Researcher: The site on the gammaproteobacterial UPF0125 protein FPL11_09095 mixes charged side chains, hydrophobic patches and exposed backbone across strands and loops. How can an antibody Fv cover the nonpolar parts without leaving buried polar groups unpaired?

The target is: MAADHRHGPDDWIDVEVAYARPDRQWLIALRVQAGTTARAAVEQSGLLDDIPELDIDAAGVGIFAEPVSAETPLAPGDRVEVYRPLQIDPKAQRRHRARAQRQAQKR

The starting design is: VH: QVQLVQSGAEVKKPGASVKVSCKASGYTFTSSAIHWVRQAPGQGLEWMGRIDGNGGAAKYAPRLQDRVTMTRDTSTSTVYMELSSLRSEDTAVYYCARHEPSSLAYWGQGTTVTVSS VL: DVVMTQSPLSLPVTLGQPASISCKSSQSLVVFDVFTFLNWFQQRPGQSPRRLIYWLSNRDSGVPDRFSGSGSGTDFTLKISRVEAEDVGVYYCMQSYQRLLTFGQGTRLEIK

The predicted pose of the binder on its target:
């Protein structure tokens, strides 16, 4: 990530954290230190205060619509996207569970 | 106040290079990236690339990547865009723009580069 | 590269009347079925581009509420509810879905 060796106010980078549910969205602009990971940016954004049950490891994250490790260091202007855990509408969720159960039974 | 001030107009011959500067103020230079966008006369906007203020990593548009180089100097809060092997089709106004949440909110005033024989 | 296609390329409008500009992307710009990373810019004659709208429908600071953005995954619209003389210029859509940004060709709005 960084080729600049300074550590202080000039080491901050501007990033975004995005998360959404059907009923609500979070689009949070924040400043983090250079070298901050996607995970740390999500934690620093305050998103988890609003959604304490959100598990970053289970949900996964992306940057500019590409899935990445939560430990990926951010670049200036990166948009971190916290995926929802599989939150399918009730019918789709029932179909999904039914397919998985049938596949497990075939094994 | 965020401000991006670009260097003055350039007149160049085909085959030469041009280096345009963009001096940033009103924000912490290393916190953001600077994009370059050009506009040929009567034409639309063409994204050329971006350079990170922190670390200086750059990404270029594929059409230009063989001819464009972007650099920055954190001590003067300035980015540079150099375009080599100039052609008449490179005649354009060249803009720098600061990366913001969601896109490009702050733009420089533009630098006219004219490539003529 | 995501290709952005605007229509019309020229749009003469009577003062006080609505205007509508279309933009289409070669792929979906939607993340989480909610966020659409489509932006609109205005360029008045002789000026630098000015951001009007980001993330589909959010007006930038100082942008009049007569401007609105809407759309779906690949089809987007900028509307001006009542065109004023100061609205003359070229309008561009731009995707910020990827790090590599791409613009539409522009729509020239003129008062007839």
């Amino acid at each position: 990530m960084a080729a600049d060796h300074r550590h202080g106010p000039d080491d901050w980078i501007d990033v975004e954290v995005a998360y959404a549910r059907p009923d609500r969205q979070w689009l949070i602009a924040l400043r983090v230190q250079a070298g901050t990971t996607a995970r740390a940016a999500v934690e620093q954004s305050g998103l988890l205060d609003d959604i304490p049950e959100l598990d970053i490891d289970a949900a996964g994250v992306g940057i500019f619509a590409e899935p990445v490790s939560a430990e990926t260091p951010l670049a200036p202007g990166d948009r971190v996207e916290v995926y929802r855990p599989l939150q399918i509408d009730p019918k789709a969720q029932r179909r999904h569970r039914a397919r998985a159960q049938r596949q497990a039974q075939k094994r | 106040q965020v401000q991006l001030v670009q260097s003055g107009a350039e007149v160049k011959k085909p085959g030469a290079s041009v280096k345009v500067s963009c001096k940033a103020s009103g924000y912490t230079f290393t916190s953001s990236a600077i994009h370059w966008v050009r506009q040929a006369p009567g034409q639309g906007l063409e994204w050329m690339g971006r350079i990170d203020g922190n670390g200086g990593a750059a990404k270029y548009a594929p059409r230009l990547q063989d001819r464009v180089t972007m650099t920055r100097d954190t001590s003067t809060s300035t980015v540079y865009m150099e375009l080599s092997s100039l052609r008449s089709e490179d005649t354009a106004v060249y803009y720098c723009a600061r990366h913001e949440p969601s896109s490009l909110a702050y733009w420089g005033q533009g630098t006219t580069v004219t490539v003529s024989s | 590269d995501v290709v952005m296609t605007q229509s019309p390329l020229s749009l003469p409008v009577t003062l006080g009347q609505p205007a509508s500009i279309s933009c289409k992307s070669s792929q979906s710009l939607v993340v989480f079925d909610v966020f659409t990373f489509l932006n609109w810019f205005q360029q008045r004659p002789g000026q630098s581009p000015r951001r009007l709208i980001y993330w589909l429908s959010n007006r930038d600071s100082g942008v009049p509420d007569r401007f609105s953005g809407s759309g779906s995954g690949t089809d987007f619209t900028l509307k001006i509810s009542r065109v004023e003389a100061e609205d003359v210029g070229v309008y561009y859509c731009m995707q910020s879905y990827q790090r590599l940004l791409t613009f539409g060709q522009g729509t020239r709005l003129e008062i007839k």

Modeller: Everything said here about structures and outcomes comes from computational prediction, not measurement. Numbering runs sequentially along each chain, not by an antibody scheme, and heavy and light identify the binder's chains.

Researcher: What happens with heavy S31Y in CDR-H1 and light S96T/Y97R in CDR-L3?

Modeller: The design ranks about the same, so the start stands. Tyrosine reaches target P9, W12 and R31 and keeps the backbone pairing with D14, but loses serine's other hydrogen bonds. Light T96 retains its backbone bond to target R79, while light R97 does not. The salt bridge from heavy R98 to target D14 also goes, so new packing may just offset lost bonds.

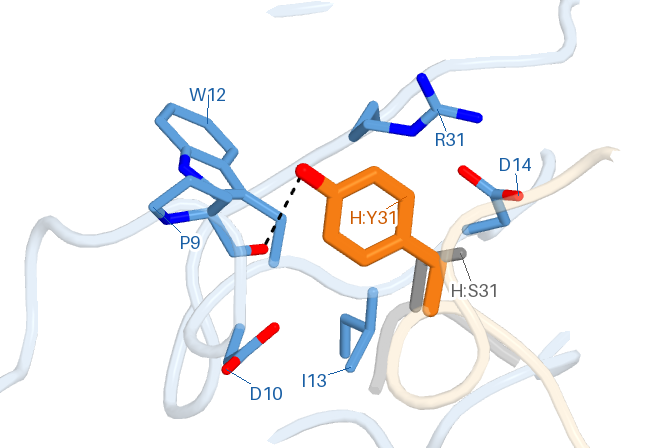
Heavy S31Y near target P9, W12, D14 and R31, with the old side chain gray, the new one orange and target residues blue. Throughout, dashed lines are the polar contacts of just the one model drawn; the text counts only contacts that most of the models share.

Researcher: What about heavy R50Y in CDR-H2 with light F35S/F37Q in CDR-L1?

Modeller: That ranks worse than the start. Originally, heavy R50 bonds to the backbone of target P76, light F35 covers target A18, Y19, A20, Q25 and L27, and light F37 lies against target R79. The variant cannot be placed reliably. Losing aromatic packing is a plausible cause, but no substitution is isolated.

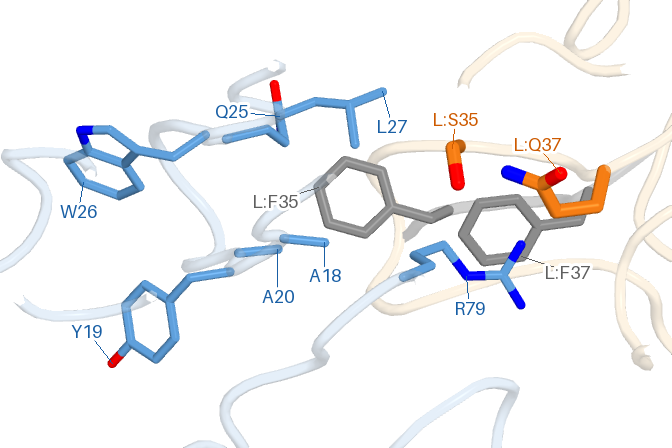
Light F35S/F37Q with target A18, Y19, A20, L27 and R79.

Researcher: And heavy S31L alone?

Modeller: It scores level with the start. Leucine rests against target W12, I13, D14 and R31 and preserves the backbone pairing with D14. It has no hydroxyl to offer that aspartate, however, and heavy R98 again loses its salt bridge.

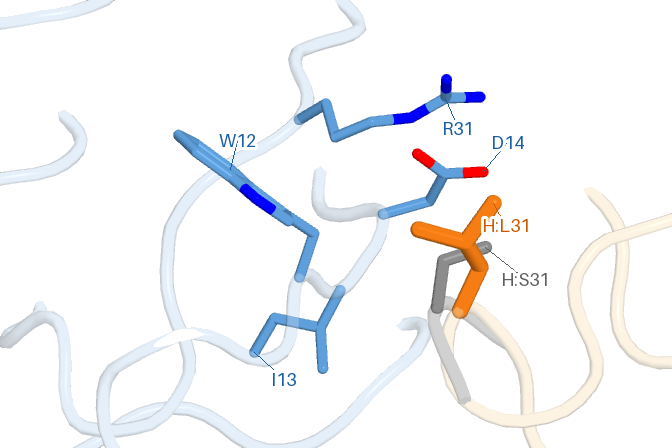
Heavy S31L with target W12, I13, D14 and R31.

Researcher: How does heavy T30L with light V34H/Y97I fare?

Modeller: Expected affinity is essentially unchanged. Heavy position 30 in CDR-H1 only grazes the target with either residue. Light H34 in CDR-L1 keeps target A20 but loses Q25, and the heavy R98 salt bridge goes. Light I97 reproduces tyrosine's contacts with target A65 and R79, suggesting that the ring is dispensable.

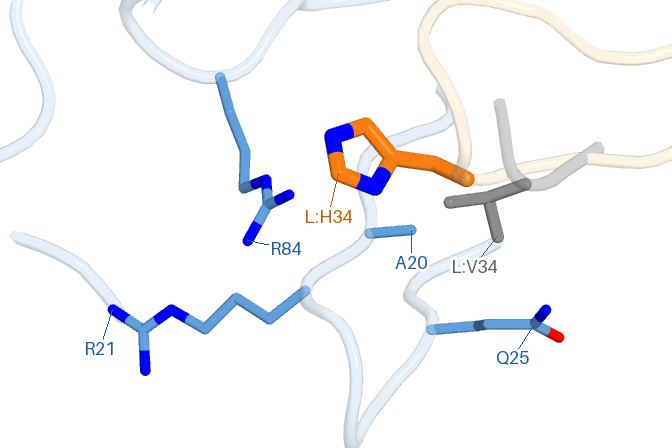
Light V34H with target A20, R21, Q25 and R84.

Researcher: What does heavy S31F do?

Modeller: It ranks alongside the start, which remains the best design so far. Like tyrosine, phenylalanine meets target P9, W12 and R31 and keeps the backbone pairing with D14, while the heavy R98 salt bridge disappears. Extra bulk here seems only to trade contacts.

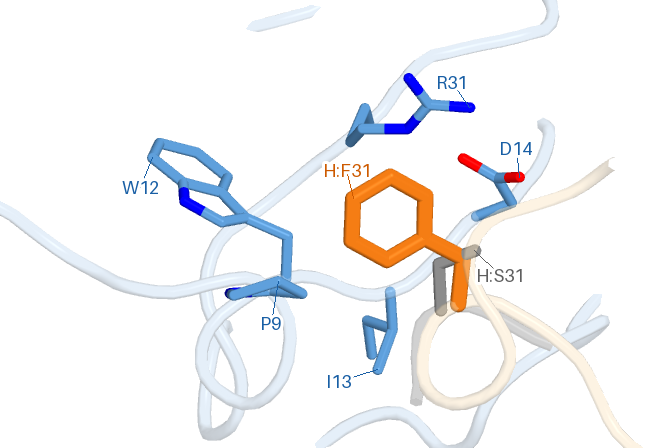
Heavy S31F with target P9, W12, D14 and R31.

Researcher: And heavy P101F in CDR-H3 with light V31L/Y97V?

Modeller: The modelled interface improves, and all three substitutions carry forward. Proline lies against target E16 and A29, whereas heavy F101 bonds to E16 through its backbone, plausibly because replacing proline frees an amide NH. Heavy S102 gains hydrogen bonds to target E16 and R79, and heavy N54 now touches target P76. Light L31 in CDR-L1 still meets target E81, while light V97 leaves target A65 but keeps its backbone bond to R79. The new polar network may explain the gain, though the credit belongs to the set.

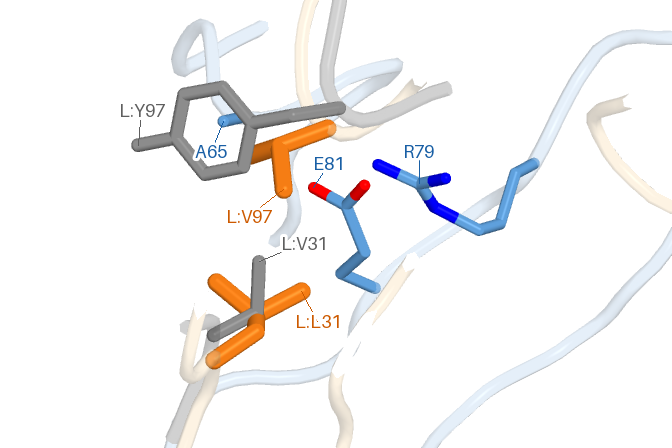
Light V31L/Y97V with target A65, R79 and E81.

Researcher: On that background, what about light F35R/V97A/R99F?

Modeller: It scores far below the best design so far. The substitutions remove the light F35 ring from target A18, Y19 and A20, along with light R99 in CDR-L3, which touches target F64 and forms a salt bridge with D78. No dependable pose emerges, so the new contacts are unknown.

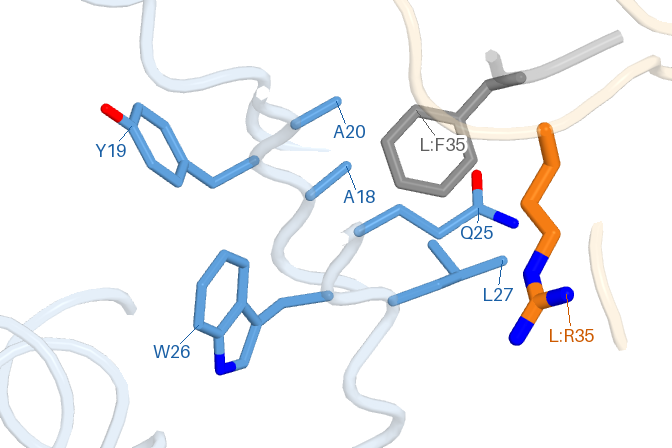
Light F35R with target A18, Y19, A20, Q25 and L27.

Researcher: What is the effect of light F32L in CDR-L1?

Modeller: It is expected to enhance affinity and is kept. Phenylalanine contacts target E81 and Y83, whereas leucine contacts Y19 and Y83. Light F37 also loses touch with target L27. A smaller hydrophobe may fit better beside the tyrosines, though the contacts do not settle why.

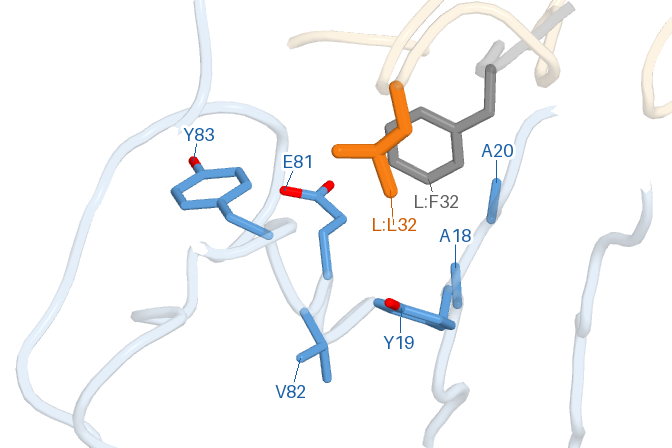
Light F32L with target Y19, E81 and Y83.

Researcher: How about light F35V/V97M/R99W?

Modeller: This ranks far worse, with no trustworthy pose. Valine is hydrophobic but probably too short to replace the ring across target A18, Y19, A20, Q25 and L27, and tryptophan cannot form arginine's salt bridge with target D78. Their effects cannot be separated from each other or from the methionine's.

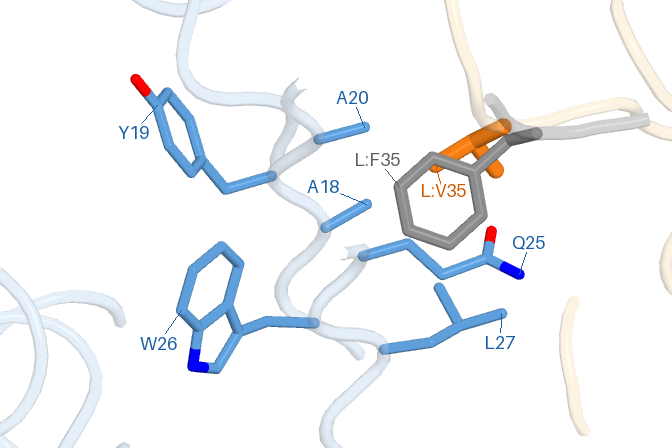
Light F35V with target A18, Y19, A20, Q25 and L27.

Researcher: And heavy S102Y in CDR-H3?

Modeller: The modelled interface deteriorates. Serine hydrogen-bonds to target E16 and R79, while tyrosine instead leans on L27. Neighbouring heavy F101 gains packing but loses its backbone bond to target E16. The added surface apparently does not repay the broken polar network.

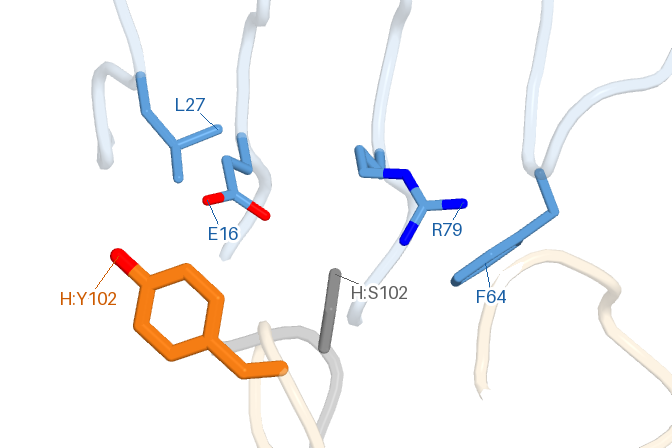
Heavy S102Y with target E16, L27, F64 and R79.

Researcher: What comes of heavy S32G in CDR-H1?

Modeller: It scores below the best design so far. Both residues merely brush target P76, so contacts do not explain this. Glycine might make the loop too flexible.

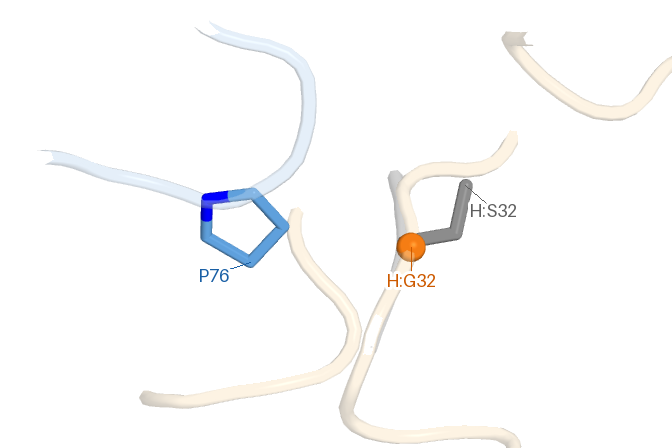
Heavy S32G with target P76.

Researcher: What about light F37D?

Modeller: That is expected to reduce affinity. Aspartate replaces the ring's packing against target R79 with a salt bridge, but heavy F101 and S102 both lose their backbone bonds to target E16. Stripping water from a charge is costly, and the ring may also support the surrounding network.

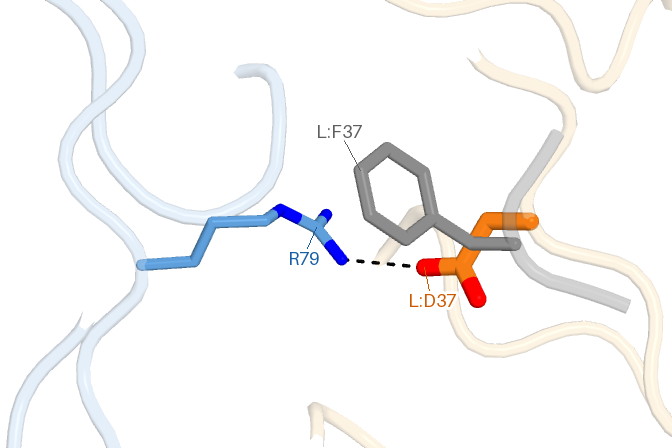
Light F37D with target R79.

Researcher: And light F37Q by itself?

Modeller: The modelled interface deteriorates sharply. Glutamine both touches and hydrogen-bonds to target R79, yet heavy S102 loses its bonds to target E16, and light F35 loses target Y19. Both polar replacements thus gain a local bond while disturbing others, which suggests that phenylalanine helps position its neighbours.

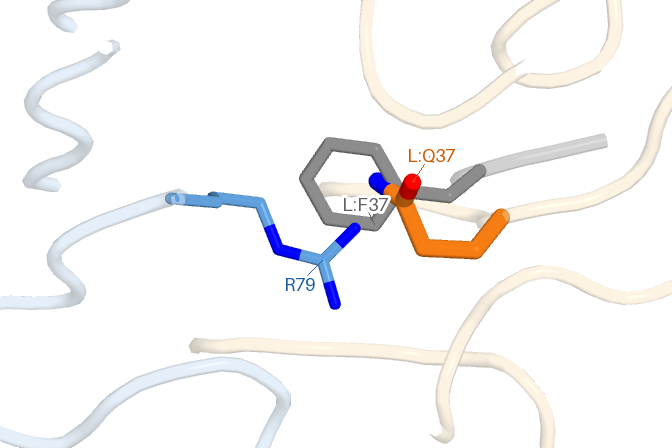
Light F37Q with target R79.

Researcher: How does heavy N54V in CDR-H2 do with light V97Y/R99S?

Modeller: It ranks worse, and the pose shifts. Asparagine bonds to the backbone of target D10 and touches I13 and P76, while valine sits against W12 and R31. Heavy S31 and R50 lose hydrogen bonds, and heavy D52 bonds to the backbone of target D14 but brings like charges together. Light Y97 regains target A65, while light S99 keeps target F64 without the D78 salt bridge. Any of the substitutions could contribute to the shift.

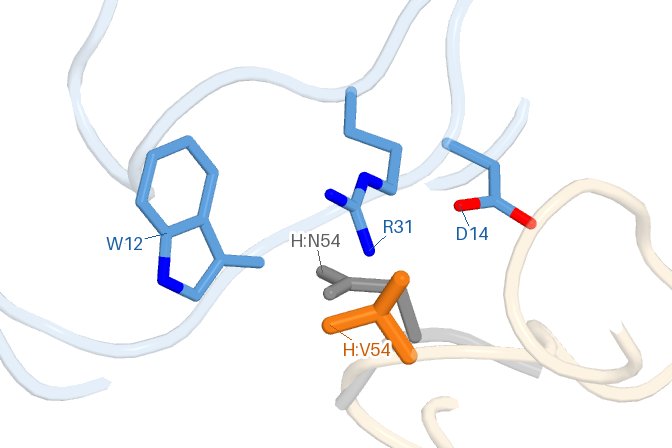
Heavy N54V with target W12, D14 and R31, the old binder laid onto the new pose.

Researcher: What does heavy S102T give?

Modeller: A reduction in expected affinity. Threonine keeps a hydrogen bond to target E16 and touches F64, but loses serine's backbone bond to E16 and its bond to R79. Even an extra methyl group appears to upset this geometry.

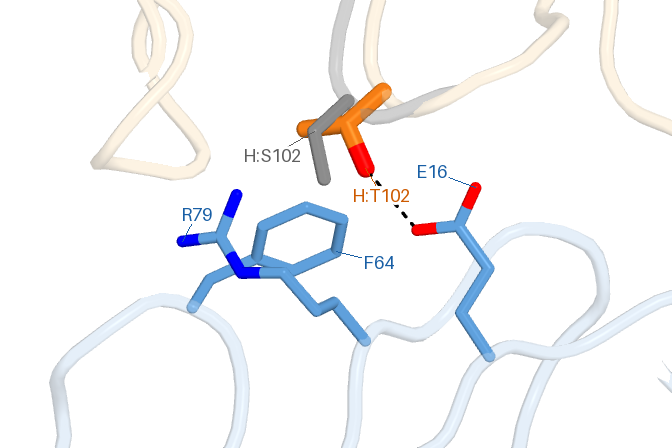
Heavy S102T with target E16, F64 and R79.

Researcher: And the trial of heavy N54Y/F101P with light V97F?

Modeller: It ranks about the same and is not kept. Heavy Y54 lies against target D11, I13 and A34, and light F97 adds contact with target A65. With proline back, heavy positions 101 and 102 lose their bonds to target E16, and heavy R98 loses its salt bridge too. Packing gains may balance those losses.

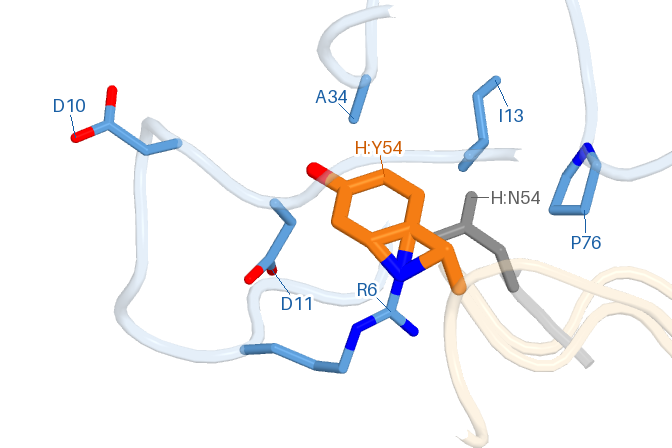
Heavy N54Y with target D10, D11, I13, A34 and P76.

Researcher: What about heavy N54I alone?

Modeller: It scores above the best design so far and takes its place. Isoleucine gives up the bond to the target D10 backbone and the I13 contact, settling against D11 and P76. Nonpolar packing beside proline may be worth more than a hydrogen bond that competes with water. The similar valine comes with other substitutions, so it is not a clean comparison.

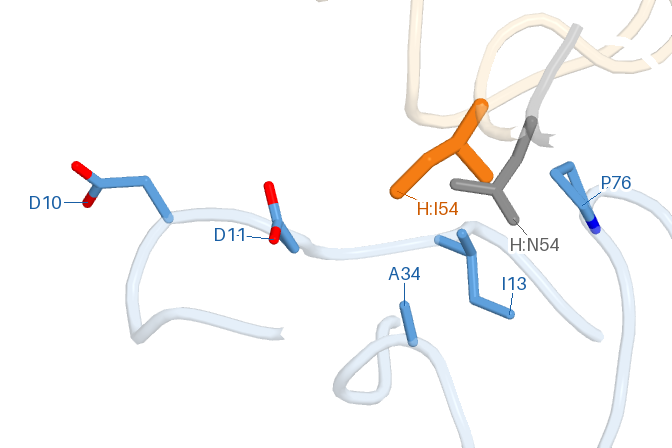
Heavy N54I with target D10, D11, I13 and P76.

Researcher: How does heavy S31K fare?

Modeller: It is expected to reduce affinity greatly. Lysine keeps the backbone pairing with target D14 but loses serine's side-chain bond and brings positive charge close to target R31. Since large uncharged residues are tolerated here on the starting background, repulsion is the likely cause.

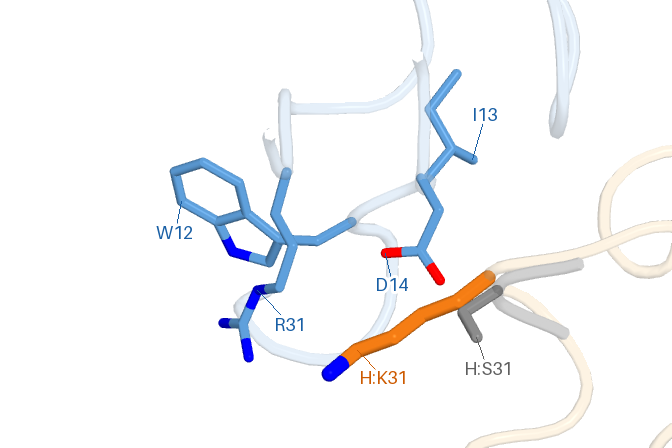
Heavy S31K with target W12, I13, D14 and R31.

Researcher: Which design is best overall?

Modeller: The one carrying heavy N54I/P101F and light V31L/F32L/Y97V. It ranks far better than the start, and its interface is predicted with confidence.

Its sequence is: VH: QVQLVQSGAEVKKPGASVKVSCKASGYTFTSSAIHWVRQAPGQGLEWMGRIDGIGGAAKYAPRLQDRVTMTRDTSTSTVYMELSSLRSEDTAVYYCARHEFSSLAYWGQGTTVTVSS VL: DVVMTQSPLSLPVTLGQPASISCKSSQSLVLLDVFTFLNWFQQRPGQSPRRLIYWLSNRDSGVPDRFSGSGSGTDFTLKISRVEAEDVGVYYCMQSVQRLLTFGQGTRLEIK

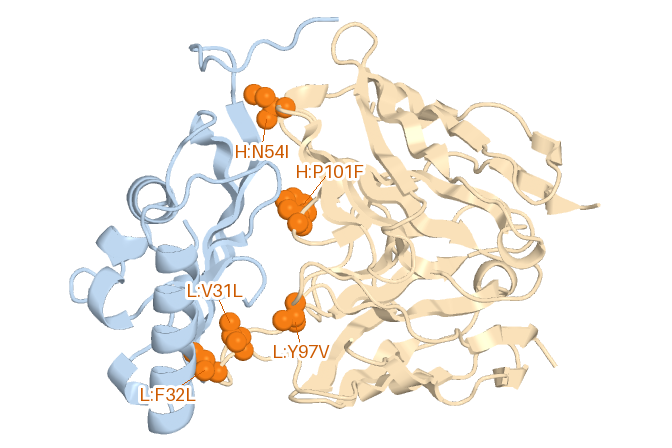
The whole final complex, with the target pale blue, the binder pale orange and side chains that differ from the start as orange spheres.

Researcher: So what does this target want from a binder?

Modeller: The predictions favor a precise polar network with hydrophobic packing around it. A small serine at heavy 102 links target E16 and R79, helped by an available backbone NH at heavy 101. Heavy S31 and R98 engage target D14, heavy R50 and H99 bond to the target backbone at P76 and G77, and the backbone at light 96 and 97 holds target R79.

For packing, they favor isoleucine at heavy 54 against target P76, leucine at light 32 against target Y83, and phenylalanine at light 37 against target L27 and R79. Light F35 over target A18, Y19 and A20 seems worth keeping, as does light R99, although neither is changed alone. Light 97 appears to accept several hydrophobic side chains.

They disfavor positive charge at heavy 31, glycine at heavy 32, larger residues at heavy 102 and polar replacements at light 37, even those that make a new bond to the target.